The target is the fructose-specific IIA component of the PTS system.

Target sequence: MAETMDTAALAEVLDPRIIVTGLEAKGKEDVFRDLADRLEAARYVADADSFIDAIHEREQQGATGIGGYVAIPHGRSDTVKRNGVAVAVLKDEIPWESLDDTGAKVVVLFAVGSDDEGSKRHLQLLSLFARRLAKADVVKSLIAATDVDQVKAALLND

Starting minibinder: MSSSSESVSDLYEEFERLFPKMIKVFKAAKKKRKDSDEDEDERIASGFLKQLPSYTDEFIDLIESR

Structure prediction before any mutation:
């Protein structure tokens, strides 16, 4: 996949309505509630509570923290009407089951339908985001972001 | 009788079973090598993130070949 196509694909999914910076949270449940509410308000999900249940179902299967203060949880549910990715940059690190001893400062939450299109879309979005999140300077820029434009710049710019 | 082939749902469920196992493997390897060397700790932790696109792309290719 060409680098230019990856940038265009990322730009198309980065929706300001489901990106938040400086989020105050005591734990992962606060993050799930905030992002699920944003996803509902932006009409990605029909019912935030049902979507949170789907997130919990995934979280019970194992850790979603991938190290370096980054978590990539997801919910797969019929309540998802538009596949998307919500991003939270937290004010402070919170506990999160992770590959390493870090918690989370950046949460990238995937919302996908339970059909074949949703399954394929999740893998596509995960591949796109993982390429960026593997770069330490990108994660550092995300952690430092204070508004949506800075989040988008961190994910889209070299 | 038509033979069963892996559906998109089957492939996706296999990826979902793989993901937490990969986390456990990397977490266990990190603990075994944990010492005061931050470069080695970062190398182990970033190894998962560098491999993840390869795994996801493999499943995407299988799905798109359908």
């Amino acid at each position: 996949m060409a680098e230019t196509m990856d940038t265009a694909a990322l730009a198309e999914v980065l929706d300001p309505r489901i990106i938040v910076t400086g989020l105050e949270a005591k734990g992962k449940e606060d993050v799930f509630r905030d992002l699920a509410d944003r996803l509902e308000a932006a009409r990605y999900v029909a019912d935030a509570d049902s979507f949170i249940d789907a997130i919990h179902e995934r979280e019970q299967q194992g850790a979603t923290g991938i190290g370096g203060y980054v978590a990539i949880p997801h919910g797969r549910s019929d309540t998802v009407k538009r596949n998307g990715v919500a991003v939270a940059v937290l004010k402070d690190e919170i506990p999160w089951e992770s590959l390493d001893d870090t918690g989370a400062k950046v949460v990238v939450l995937f919302a996908v339908g339970s059909d074949d299109e949703g399954s394929k879309r999740h893998l596509q979005l995960l591949s796109l985001f993982a390429r960026r999140l593997a770069k330490a300077d990108v994660v550092k820029s995300l952690i430092a972001a204070t508004d949506v434009d800075q989040v988008k710049a961190a994910l889209l710019n070299d | 009788m038509s033979s069963s082939s892996e559906s998109v749902s089957d492939l996706y469920e296999e990826f979902e079973r793989l993901f937490p196992k990969m986390i456990k493997v990397f977490k266990a390897a990190k603990k075994k090598r944990k010492d005061s060397d931050e470069d080695e700790d970062e190398r182990i932790a970033s190894g998962f993130l560098k491999q993840l696109p390869s795994y996801t792309d493999e499943f995407i290719d299988l799905i798109e070949s359908r």

All structures and outcomes here are computed predictions, and no binding was measured.

## Trial 1

Q: Binder Tyr12 hydrogen-bonds to target His74 and His122, Ile23 and Leu49 meet target Ile66, and Lys34 has no steady partner. Would Y12R, I23F, K34L and L49F help or hurt the predicted interaction?

A: Hurt. No reliable bound arrangement emerges. Arginine may be unwelcome beside target Arg76, but any of the replacements could be responsible.

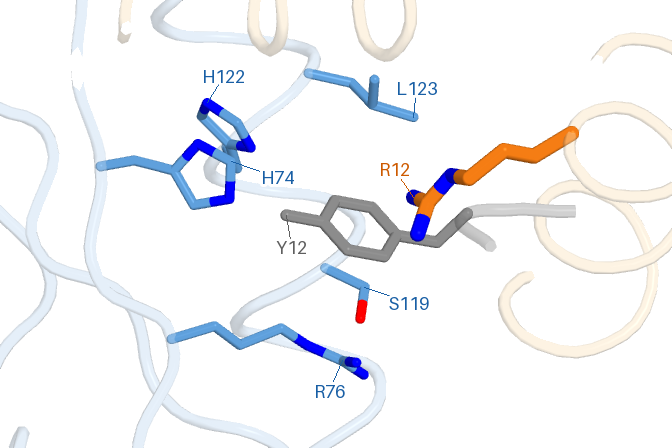
Y12R near target His74, Arg76 and His122, with the old side chain gray, the new one orange and target residues blue. Throughout, dashed lines are the polar contacts of just the one model drawn; the text follows the consensus of the predictions, so the two can differ.

## Trial 2

Q: Binder Tyr12 and Glu16 hydrogen-bond to target His74, while Phe59 grazes target Leu123 and Ile60 rests against it. Is the Y12H, E16L, F59N, I60V variant predicted to be better, worse or tied?

A: Worse. Its placement is uncertain. Shrinking Tyr12 and removing nonpolar surface near target Leu123 may both contribute.

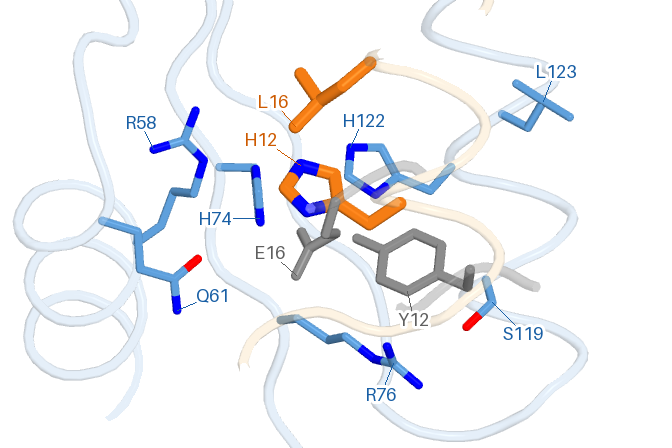
Y12H and E16L near target His74, Arg76 and His122.

## Trial 3

Q: Binder Ile23 touches target Ile66 and Leu99, and Lys30 touches target Asp100. Do I23Y and K30Y strengthen or weaken the modelled complex?

A: They strengthen it greatly, and this variant becomes the incumbent. Tyr23 lies against target Ala63 and hydrogen-bonds to the target backbone at Gly65 and Leu99. Tyr30 covers target Leu99 through Asp101, hydrogen-bonding to Asp101. Tyrosine probably suits these loops by pairing a broad ring with a hydroxyl, though neither replacement can be credited separately.

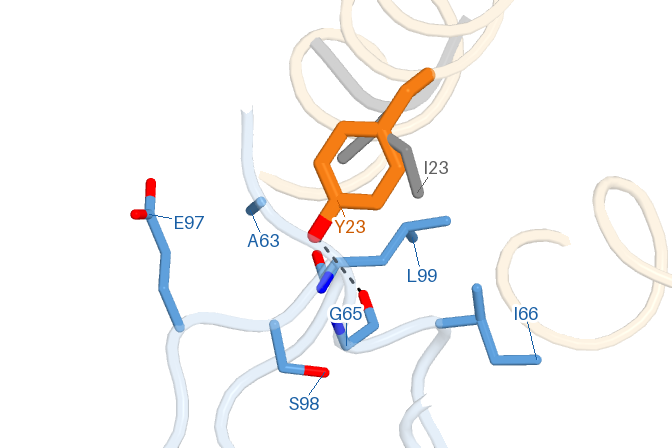
I23Y near target Ala63, Gly65 and Leu99.

## Trial 4

Q: Binder Glu13 brushes target Arg76, and Leu52 sits against target Leu126 and Ala130. Would E13V and L52M help or hurt predicted binding?

A: Hurt, badly. There is no dependable structure to explain why. Flexible methionine may fit the target helix less well, or the lost negative charge may matter.

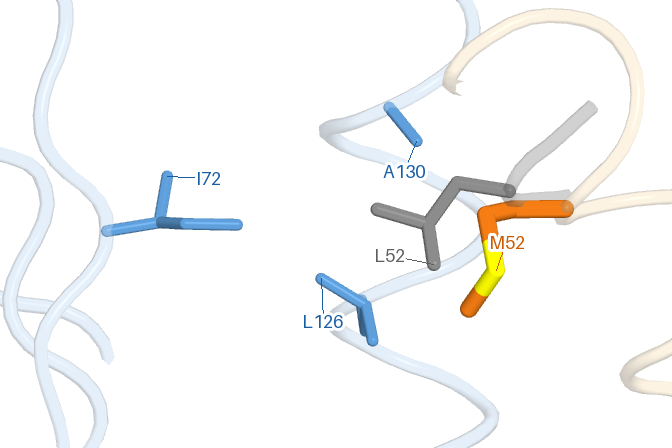
L52M near target Ile72, Leu126 and Ala130.

## Trial 5

Q: Binder Tyr23 bonds to the target's loop backbone, and Thr56 contacts target Leu123 and Ser127. Which tag fits the prediction for Y23L with T56M: better, worse or tie?

A: Worse, by far. The binder finds no clear position. Leucine cannot make tyrosine's side-chain hydrogen bonds, a plausible cost, and methionine may also crowd the target helix.

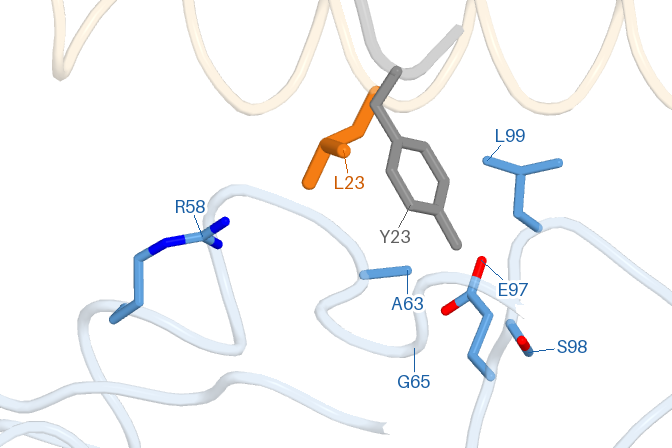
Y23L near target Gly65, Ser98 and Leu99.

## Trial 6

Q: Binder Leu49 nestles against target Ile66, Leu133 and Ala134. Does L49R strengthen or weaken the modelled complex?

A: Strengthens it, and Arg49 joins the incumbent. It still touches target Ile66 and Leu133 and adds hydrogen bonds to their backbones and that of Gly67. Its long stem apparently preserves packing while its tip reaches carbonyl oxygens. Elsewhere, binder Ala45 meets target Asp100, and binder Glu16 loses its bond to target His74.

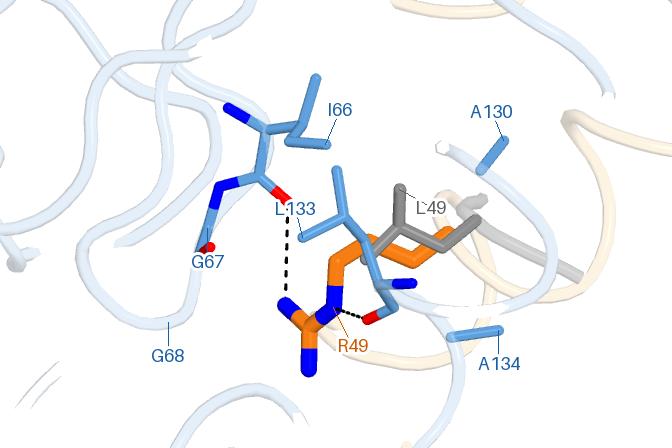
L49R near target Ile66, Gly67 and Leu133.

## Trial 7

Q: Binder Glu16 skims target Gln61, His74 and His122, while Tyr30 hydrogen-bonds to target Asp101. Would E16D and Y30M help or hurt the computed interaction?

A: Hurt, considerably. Asp16 only grazes target Gln61, and Met30 touches target Leu99 and Asp100 but loses Asp101. That missing bond is a likely cause, though binder Glu42 also ends up near the like-charged target Asp100.

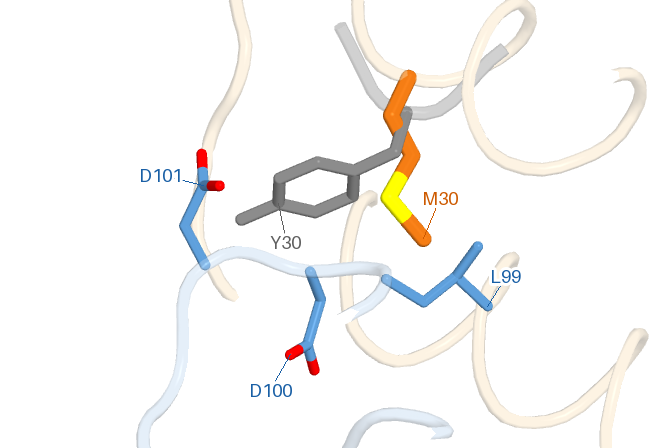
Y30M near target Leu99, Asp100 and Asp101.

## Trial 8

Q: Binder Phe26 and Tyr30 cover the target's Leu99 to Asp101 loop, while Ser9 and Glu64 lightly touch a target helix. Is the S9A, F26Y, Y30R, E64P variant expected to be better, worse or tied?

A: Much worse. Its contacts cannot be assigned reliably. The loop packing may be disturbed, and proline may fray the binder's second helix.

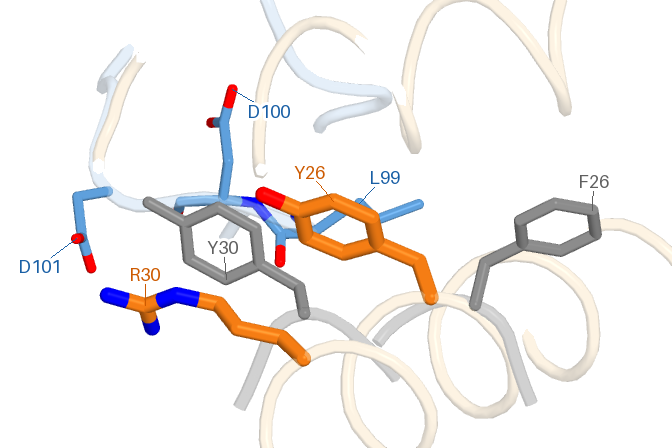
Y30R and F26Y near target Leu99, Asp100 and Asp101.

## Trial 9

Q: Binder Tyr12 hydrogen-bonds to target His122, and Phe26 leans on target Leu99. Do Y12W and F26N strengthen or weaken the predicted complex?

A: They weaken it sharply, leaving no convincing arrangement. Tryptophan is bulkier and lacks the hydroxyl, while asparagine offers a leucine little nonpolar surface, so either could be at fault.

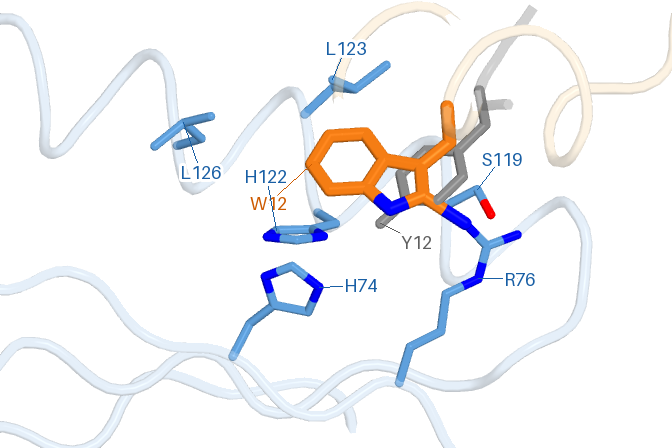
Y12W near target Arg76, His122 and Leu123.

## Trial 10

Q: Binder Leu52 fits against target Leu126 and Ala130. Would L52W alone help or hurt the modelled interaction?

A: Hurt, severely. This single replacement leaves the binding position unresolved. The space against the target helix probably accommodates leucine but not a large, rigid indole.

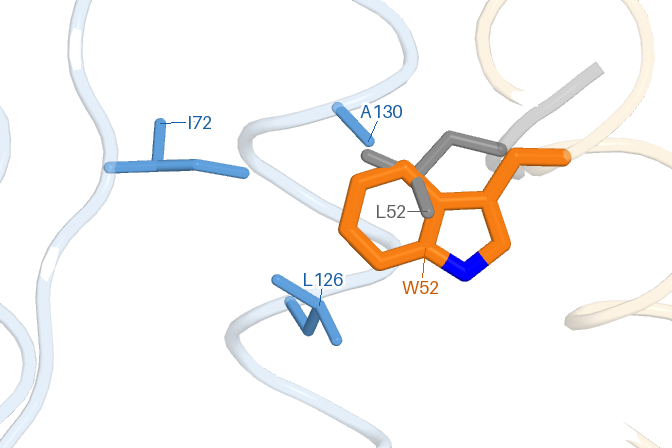
L52W near target Ile72, Leu126 and Ala130.

## Trial 11

Q: Binder Ala45 touches target Asp100, Pro53 meets target Ala130 and Arg131, and Glu16 and Lys50 make only glancing contacts. How should the prediction for E16L, A45I, K50L and P53A be tagged: better, worse or tie?

A: Better, and all four enter the incumbent. Ile45 reaches target Gly67 and Leu99 as well as Asp100, and Leu50 settles on target Ala134. Ala53 keeps proline's partners, while Leu16 has no steady contact. Binder Tyr23 and Ser46 gain bonds to the target backbone. Fuller packing and a more regular helix without proline may share the credit.

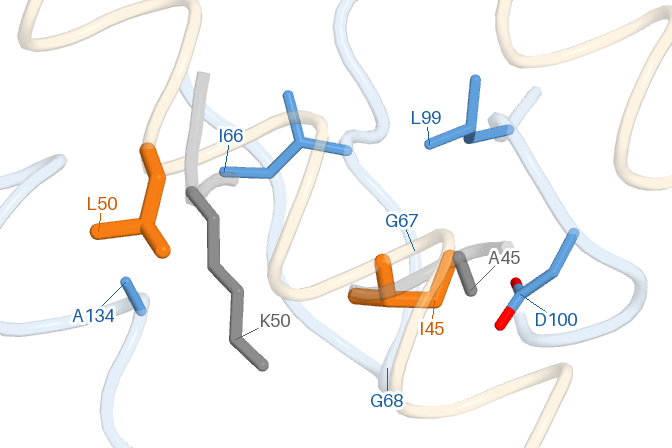
A45I and K50L near target Gly67, Leu99 and Ala134.

## Trial 12

Q: Binder Glu13 grazes target Arg76, Phe15 contacts target Leu123 and Leu126, Arg49 bonds to the target backbone, and Leu50 meets target Ala134. Do E13L, F15W, R49E and L50I strengthen or weaken the computed complex?

A: They weaken it. Trp15 adds contact with target His122, but Leu13 and Ile50 make little or none. Glu49 still packs but loses the backbone bonds, a likely penalty because a carboxylate cannot donate hydrogen bonds to carbonyls.

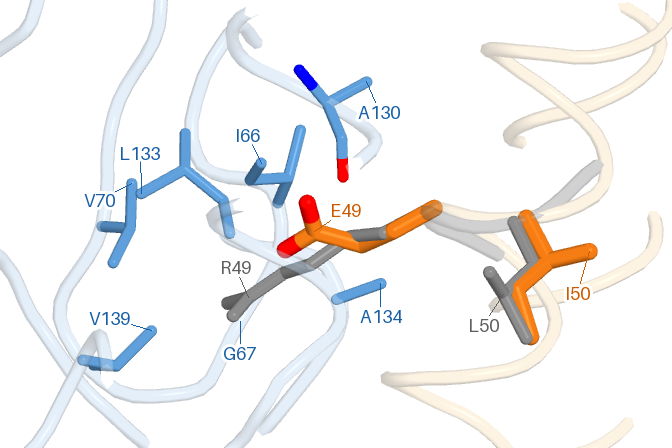
R49E and L50I near target Ile66, Leu133 and Ala134.

## Trial 13

Q: Binder Glu42 rests on target Ala136. Would E42R help or hurt the predicted interaction?

A: Neither, really, so the incumbent stays. Arg42 only brushes the same alanine, suggesting that this contact contributes little and tolerates either charge.

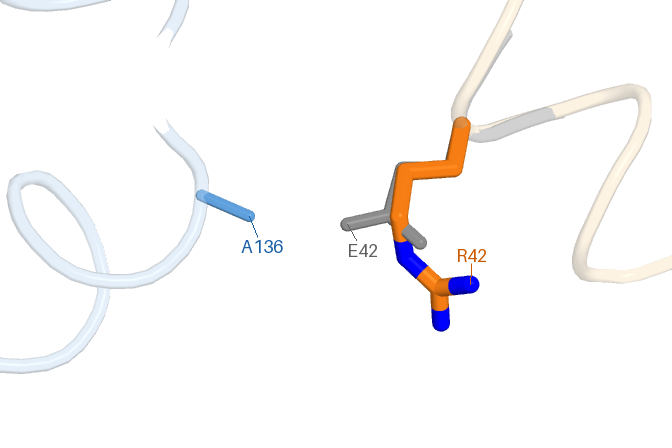
E42R near target Ala136.

## Trial 14

Q: Binder Lys27, Tyr30 and Ser46 hydrogen-bond to target Ser98, Asp101 and Ala134 respectively, and Leu50 touches that alanine too. Is the K27L, Y30R, S46N, L50F variant predicted to be better, worse or tied?

A: Far worse, even though Arg30 forms a salt bridge with target Asp101. Leu27 trades a backbone bond for contact with target Leu99, while Asn46 and Phe50 scarcely reach target Ala134. The new charge pair apparently cannot offset the combined losses.

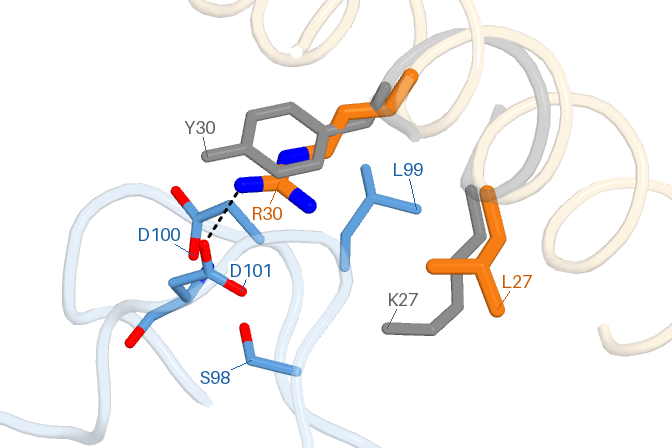
Y30R and K27L near target Ser98, Leu99 and Asp101.

## Trial 15

Q: Binder Tyr12 and Ile60 contact target Leu123, Phe19 skims target Ile72, and Asp57 bonds to target Ser127 and Arg131. Do Y12R, F19L, D57E and I60G strengthen or weaken the modelled complex?

A: They weaken it greatly, and no trustworthy placement remains. Losing two rings and an isoleucine probably strips away packing, and glycine may loosen the binder's helix.

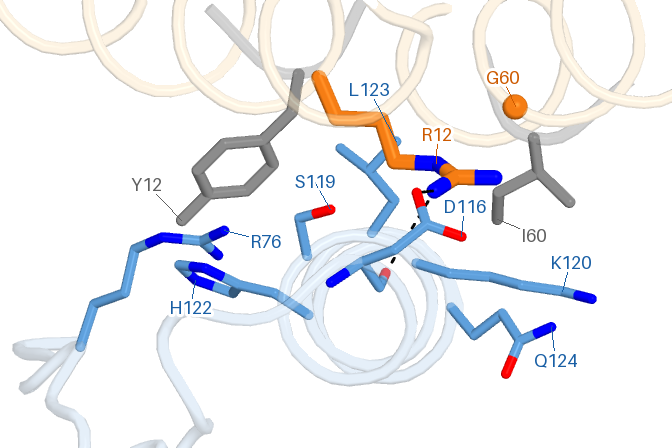
Y12R and I60G near target His122, Leu123 and Gln124.

## Trial 16

Q: Binder Val8 touches target Asp116, Phe26 meets target Leu99, and Tyr23 and Arg49 bond to the target backbone. Would V8Y, Y23A, F26V and R49V help or hurt expected binding?

A: Hurt, heavily. The bound geometry is uncertain, but alanine and valine cannot supply those side-chain hydrogen bonds, which plausibly weakens the hold on the target's loops.

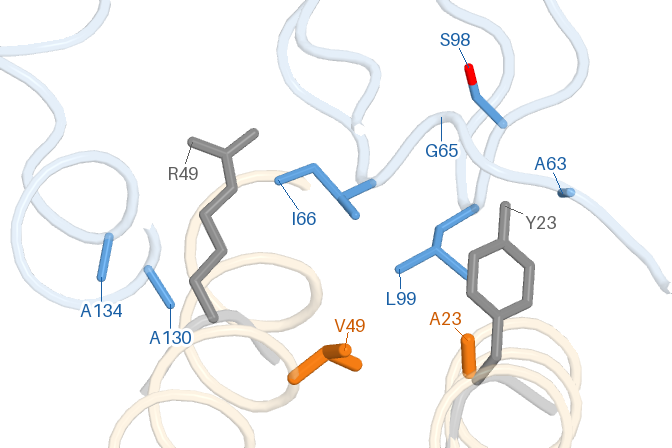
R49V and Y23A near target Gly65, Ile66 and Leu99.

## Trial 17

Q: Binder Ile63 lies along target Lys120. Which predicted tag fits I63K: better, worse or tie?

A: Worse, by a wide margin. Lys63 makes no lasting target contact, and binder Tyr23 loses its bond to target Ser98. Isoleucine probably packs against the target lysine's hydrocarbon stem, whereas another positive charge is repelled.

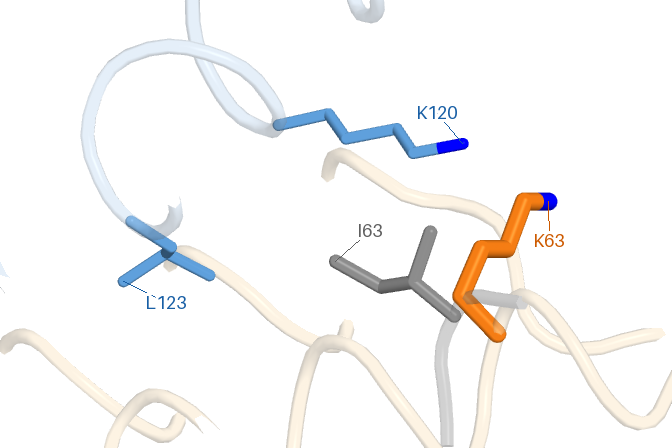
I63K near target Lys120 and Leu123.

## What the predictions favor

The best design comes from trial 11. It carries E16L, I23Y, K30Y, A45I, L49R, K50L and P53A, and is predicted to be far better than the start, with a confidently modelled interface.

Final sequence: MSSSSESVSDLYEEFLRLFPKMYKVFKAAYKKRKDSDEDEDERIISGFRLQLASYTDEFIDLIESR

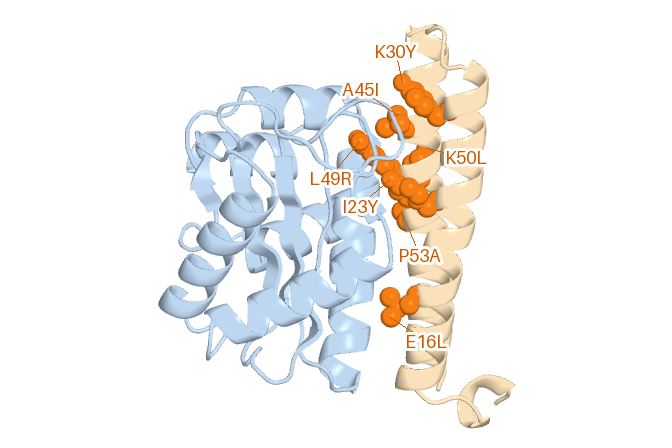
The final complex, with the target pale blue, the binder pale orange and side chains that differ from the start as orange spheres.

At the target's loops, the predictions favor side chains that both pack and hydrogen-bond: binder Tyr23 and Arg49 for the target backbone, and Tyr30 for target Asp101. Nonpolar binder Phe26, Ile45 and Phe48 surround target Leu99.

Along the target's helical face, they favor keeping the binder's aromatic Tyr12 and Phe15 and its aliphatic Leu52, Ile60 and Ile63, with Asp57 and Glu64 pairing with target Arg131 and Lys120. Position 42 tolerates either charge.

The clearest things to avoid are tryptophan at binder position 52 and lysine at 63. Replacing Tyr12, Tyr23, Phe26, Tyr30 or Arg49 is also disfavored, although that evidence comes from combined replacements.